# Exploring a nanobody interface with regX3

The starting design is a nanobody modelled against a helix, a loop and a strand of the sensory transduction protein regX3 from Muricomes intestini.

Target sequence: MNSPREEEILTVKDIKLDLIKHEATKNGNKLDLTLKEFDLLKILLQNKGKVLSRNFLLDKIWGYEFYGETRTVDVHIRYLRKKIESSDINEKYIETIRGIGYKIE

Starting nanobody: QVQLVESGGGLVQAGGSLRLSCAASGSISDILIMGWYRQAPGKERELVAAINLISGSIYYADSVKGRFTISRDNAKNTVYLQMNSLKPEDTAVYYCAAKSISTGEIYWGQGTQVTVSS

Structure prediction before any mutation:
């Protein structure tokens, strides 16, 4: 099959996800993401501009039979923010939509 | 919930120095980044300097590089802005700011005036 793939590279600001290599970089430097953190960032980038609910994220990343609470999503968002946020306070990455879920623009 | 208390502003001659302090209290573990903004009359508020409390990385606006130094005292949950070689264009209200890990929202201090006379 010679057709090019549509979404091989996903980006926000200085963050880049290579879906073929399963690698993430920030400003060209490799990010050490866990599988869940990578998947979380991927689904947010695949759905730019859409608010993804905590339940939707829990189901898509941990699966229907995972008995954890939606707080699991919140904890992983915190882990991800610790790794991707720059020292420039004006840089926006993951936005919290209070009472609903999360979004990347 | 985070409260930010600034101090150290004032009037100084051009070429002089001031040191601003910002003490944080409340939900300290929720603070990812602390820093300083400034707003001169008729201008937009601009980020001057910031430090990521997790990674230790530091940001400076181009207009202050080499003159201003941000630092922190982890024991006191306090950040400092050492401002050297001050210029009249540094005149502004300086605001401490903190960015939340949990929400990404910014907490603001009440501001402290810095006036640099020629």
């Amino acid at each position: 099959m010679n057709s090019p793939r549509e979404e091989e590279i996903l980006t926000v600001k200085d963050i880049k996800l290579d879906l073929i290599k399963h690698e993430a970089t920030k400003n060209g430097n490799k990010l050490d993401l866990t599988l869940k953190e990578f998947d979380l960032l991927k689904i947010l980038l695949q759905n730019k501009g859409k608010v993804l609910s905590r339940n939707f994220l829990l189901d898509k990343i941990w699966g229907y039979e995972f008995y954890g609470e939606t707080r699991t999503v919140d904890v992983h968002i915190r882990y991800l923010r610790k790794k991707i946020e720059s020292s420039d306070i004006n840089e926006k990455y993951i936005e919290t939509i209070r009472g609903i879920g999360y979004k990347i623009e | 919930q985070v409260q930010l208390v600034e101090s150290g502003g004032g009037l100084v001659q051009a070429g002089g120095s001031l040191r601003l302090s910002c003490a944080a209290s409340g939900s300290i573990s929720d603070i990812l980044i602390m820093g300083w903004y400034r707003q001169a009359p008729g201008k937009e508020r601009e980020l001057v300097a910031a430090i990521n409390l997790i990674s230790g990385s530091i940001y400076y606006a181009d207009s202050v590089k080499g003159r201003f130094t941000i630092s922190r005292d982890n024991a006191k949950n306090t950040v400092y802005l050492q401002m050297n070689s001050l210029k009249p264009e540094d005149t502004a209200v300086y605001y401490c700011a903190a960015k939340s890990i949990s929400t990404g929202e910014i907490y603001w201090g009440q501001g402290t005036q810095v006036t640099v006379s020629s």

Numbering runs sequentially along each chain, without an antibody scheme. The nanobody's Y37, L47, A50 and I106 gather around I89 in the target's loop, while CDR3 reaches the helix at R81 and the strand at T96. Every structure and outcome here is computed, with nothing measured in a lab.

Each design changes the parent sequence, meaning the best nanobody so far.

## 1. S to T at position 102

The backbone of S102, in CDR3, hydrogen-bonds to the target's R81 and T96. Put simply, threonine is predicted to make this binder stick less tightly. No reliable pose emerges, perhaps because branching next to the backbone disturbs those bonds.

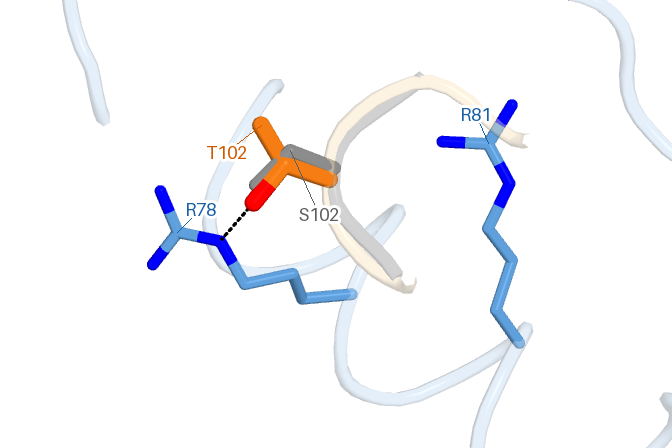
S to T at position 102, with the old side chain gray, the new one orange and the target's R78 and R81 blue. Only one of the repeated predictions is pictured each time, with dashes for its possible hydrogen bonds; the text counts only contacts that most of the models share.

## 2. I to L at position 54, S to K at position 57

In CDR2, I54 has no consistent target contact and S57 grazes the target's S87. The pair makes for a much worse predicted binder, with no dependable placement. Such sparse contacts explain little.

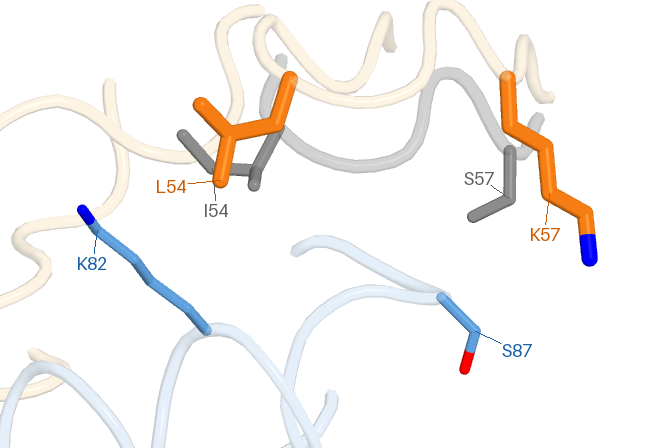
I to L at position 54 and S to K at position 57, with the target's K82 and S87.

## 3. L to V at position 53, S to K at position 57

Lysine again replaces S57 beside the target's S87, while valine replaces L53, a CDR2 residue without lasting contacts. There is reason to expect much weaker binding, and the pose is uncertain. The recurring long, charged lysine is a suspect, though it is never tested alone.

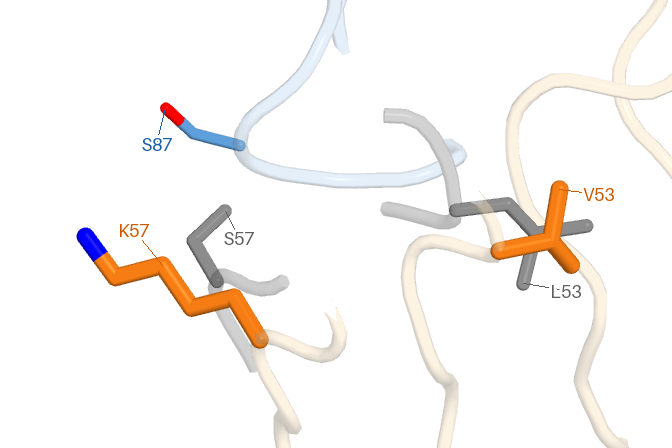
L to V at position 53 and S to K at position 57, with the target's S87.

## 4. A to V at position 97, S to P at position 102

In CDR3, A97 brushes the target's I89, and S102 bonds to its R81 and T96. Once both changes are introduced, the predicted interaction weakens sharply, leaving no clear pose. Proline may distort the loop, or valine may crowd its base.

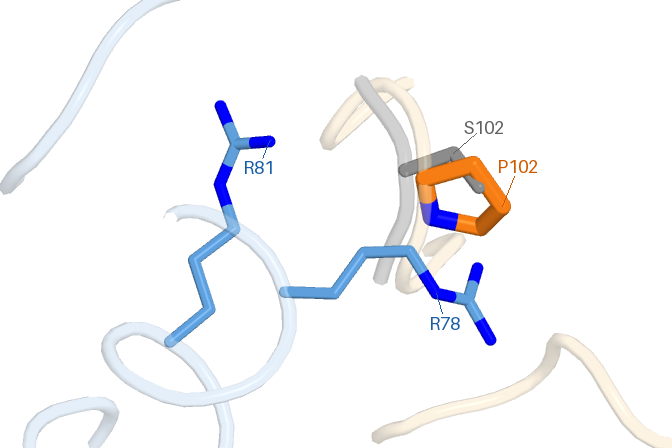
S to P at position 102, overlaid on the parent's pose, with the target's R78 and R81.

## 5. S to W at position 57, Y to H at position 59

Both sit in CDR2, where S57 skims the target's S87 and Y59 rests against S87 and D88. Put simply, this binder is predicted to stick far less tightly. Its placement is unresolved. Tryptophan could be too bulky, or histidine could cover the target's loop poorly.

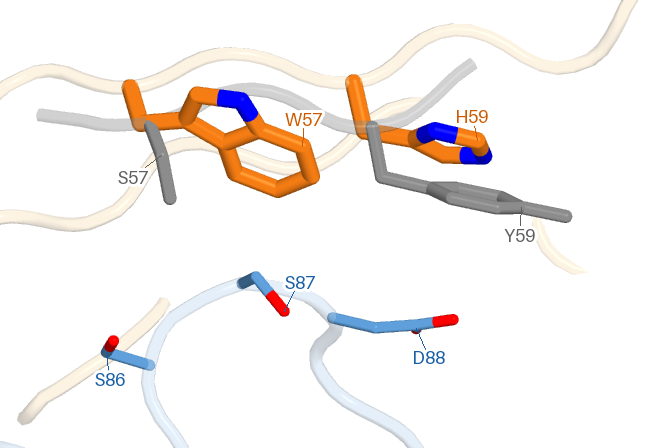
S to W at position 57 and Y to H at position 59, with the target's S86, S87 and D88.

## 6. I to T at position 58

I58, in CDR2, only just reaches the target's S87. Threonine makes for a much worse predicted binder, with no convincing pose. That faint contact cannot explain the drop, but a hydrophobic side chain may help support CDR2.

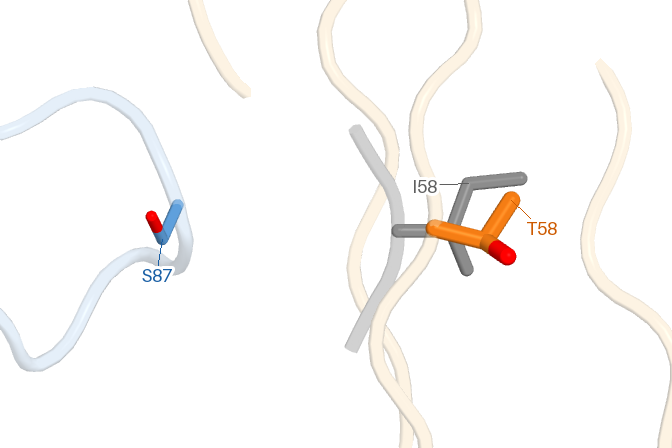
I to T at position 58, with the target's S87.

## 7. I to L at position 58, S to A at position 102

I58 lightly touches the target's S87, and S102 makes backbone hydrogen bonds to its R81 and T96. There is reason to expect that these changes make binding stronger, and this design becomes the parent sequence.

The backbone of L58 now hydrogen-bonds to S87. A102 keeps the R81 bond, loses the T96 bond and packs against the target's R78. Leucine may let CDR2 settle closer, while alanine's methyl group may suit the hydrocarbon stretch of arginine. Neither change can be credited alone.

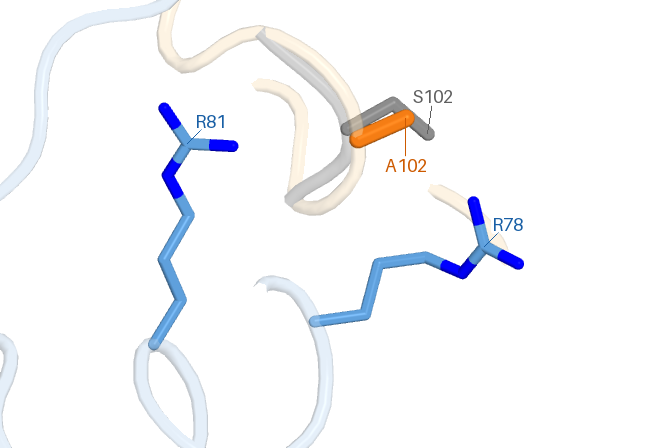
S to A at position 102, with the target's R78 and R81.

## 8. Y to G at position 59

The binder's Y59 lies against the target's S87 and D88. Once glycine is introduced, the modelled interaction weakens greatly and no trustworthy pose remains. Removing the ring probably costs packing, and glycine may also loosen CDR2.

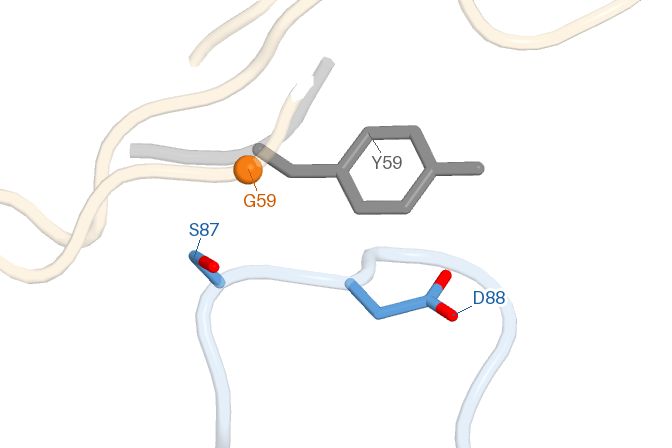
Y to G at position 59, with the target's S87 and D88.

## 9. L to Y at position 58, G to I at position 104

L58 bonds through its backbone to the target's S87, and G104 in CDR3 grazes the target's R81. Put simply, the pair is predicted to make this binder stick much less tightly. The pose is unsettled. Both changes add bulk, and either could displace a nearby backbone hydrogen bond.

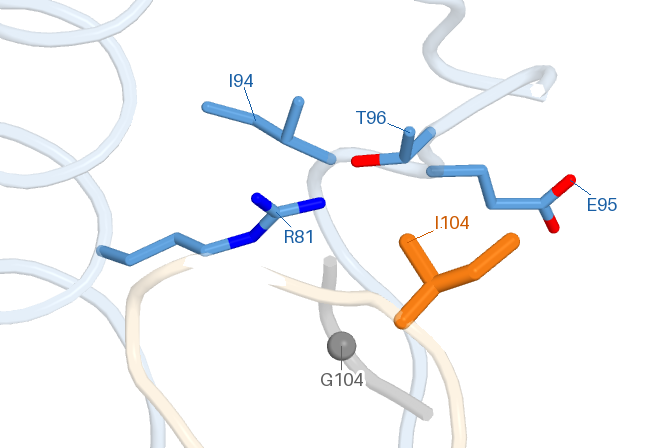
G to I at position 104, overlaid on the parent's pose, with the target's R81, I94, E95 and T96.

## 10. L to I at position 32, Y to F at position 59

L32 in CDR1 leans on the target's E85, and Y59 covers its S87 and D88. These conservative changes make for a far worse predicted binder, without a credible pose. Leucine's shape or tyrosine's hydroxyl may matter, but the contacts do not say which.

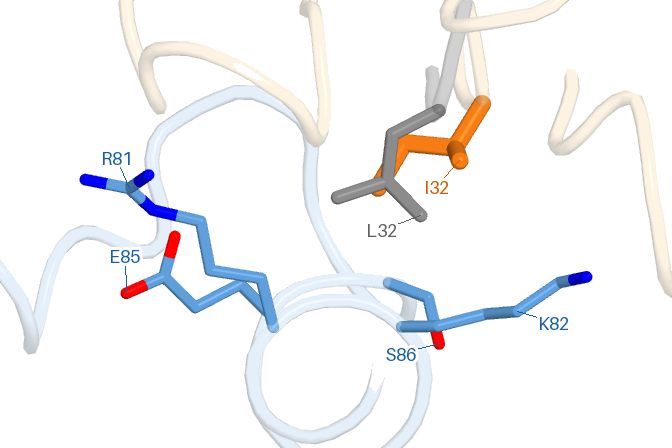
L to I at position 32, with the target's R81, K82, E85 and S86.

## 11. I to Y at position 101

I101 in CDR3 packs against R78 and K82 on the target's helix, and its backbone bonds to R81. There is reason to expect that tyrosine makes binding much weaker. No firm pose is found, possibly because the ring is too large to nestle against those side chains.

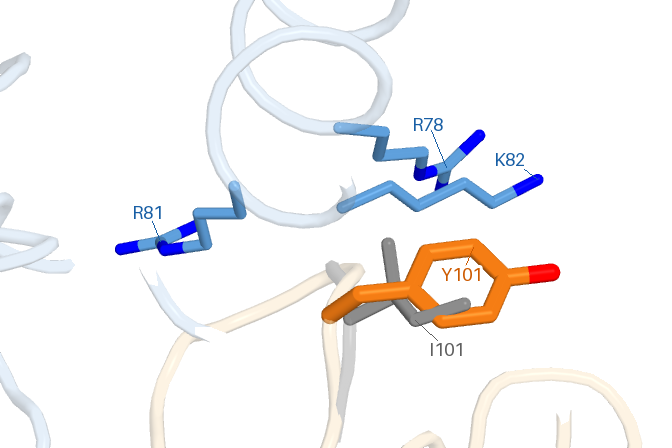
I to Y at position 101, with the target's R78, R81 and K82.

## 12. L to Y at position 32, I to L at position 33

In CDR1, L32 contacts the target's E85, and I33 contacts its S87 and I89. Once both are replaced, the predicted interaction weakens severely and the placement becomes doubtful. Either the larger ring or the reshaped neighbor could fit the target's loop badly.

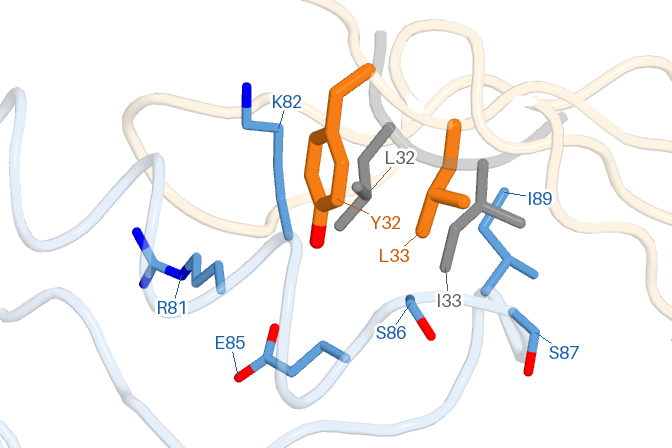
L to Y at position 32 and I to L at position 33, with the target's E85, S87 and I89.

## 13. G to R at position 35

G35, at the end of CDR1, makes glancing contact with the target's I89. Put simply, arginine is predicted to make this binder stick far less tightly. There is no reliable pose. A long, charged side chain probably intrudes on the space I89 occupies.

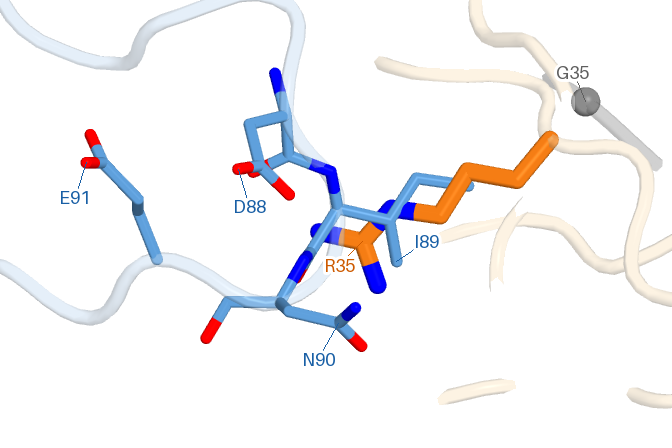
G to R at position 35, overlaid on the parent's pose, with the target's D88, I89, N90 and E91.

## 14. I to A at position 33

The binder's I33 presses against the target's S87 and I89. Alanine makes for a better predicted binder, and joins L58 and A102 in the parent sequence.

A33 still packs against I89 but no longer against S87. The smaller side chain may give the target's loop room to settle, which leucine would not have done in design 12.

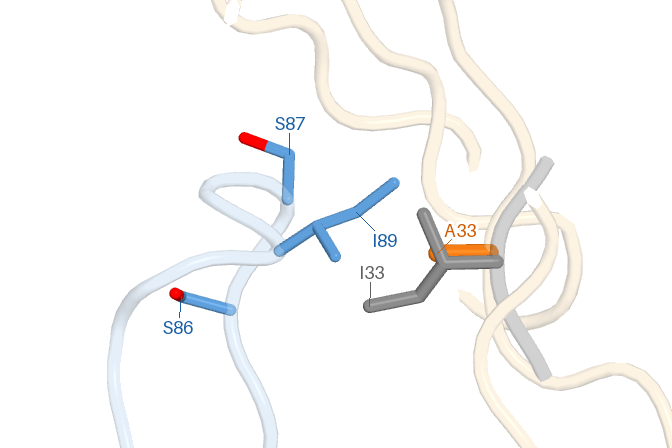
I to A at position 33, with the target's S86, S87 and I89.

## 15. K to I at position 99

K99 in CDR3 forms a salt bridge with the target's E85, hydrogen-bonds to the backbone of I89 and E91, and packs against I89. There is reason to expect that isoleucine makes binding far weaker. The pose cannot be pinned down, probably because this side chain supplies neither the charge nor the hydrogen bonds.

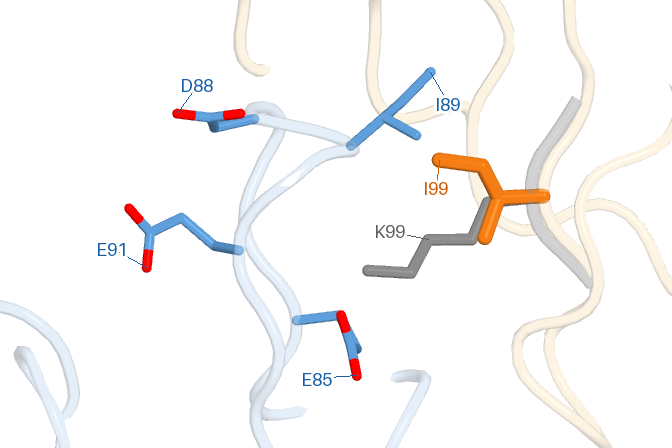
K to I at position 99, overlaid on the parent's pose, with the target's E85, D88, I89 and E91.

## 16. Y to H at position 59, A to I at position 102

Y59 contacts the target's S87 and D88, while A102 touches its R78 and bonds to R81. Once both changes are introduced, the predicted interaction weakens steeply, with no secure pose. Either could be responsible, since losing tyrosine at 59 and branching at 102 have each fared poorly alone.

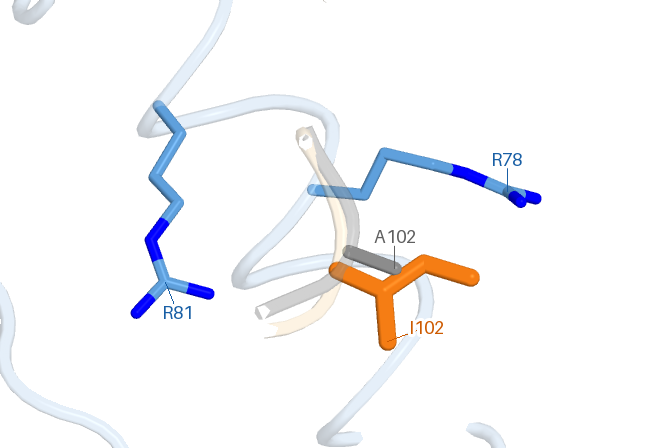
A to I at position 102, with the target's R78 and R81.

## The resulting nanobody

Design 14 is the best overall, carrying I to A at position 33, I to L at position 58 and S to A at position 102.

Final sequence: QVQLVESGGGLVQAGGSLRLSCAASGSISDILAMGWYRQAPGKERELVAAINLISGSLYYADSVKGRFTISRDNAKNTVYLQMNSLKPEDTAVYYCAAKSIATGEIYWGQGTQVTVSS

It is predicted to bind far better than the start, although its modelled interface is only moderately certain. Unchanged residues also gain contacts: N52 hydrogen-bonds to the backbone of the target's E85, and E105 forms a salt bridge with the target's R98.

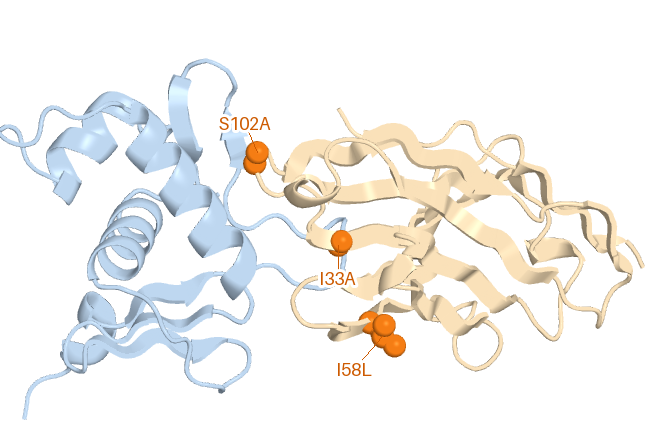
The final complex, with the target pale blue, the binder pale orange and the changed side chains as orange spheres.

## What this target wants

The predictions favor a roomy, largely hydrophobic cradle for the target's I89, formed by the binder's A33, Y37, L47, A50 and I106, with position 35 left as glycine. Along the rest of that loop, they favor lysine at 99 for charge pairing and hydrogen bonds, tyrosine at 59 against S87 and D88, and probably leucine at 32 and 58.

At the target's helix, they favor isoleucine at 101 and a small residue at 102, with the backbone of binder positions 101 to 103 bonding to R81.

They disfavor arginine at 35, threonine at 58 or 102, glycine at 59, isoleucine at 99 and tyrosine at 101. Added bulk at 57, 97 and 104 also looks risky, though that evidence comes only from paired changes.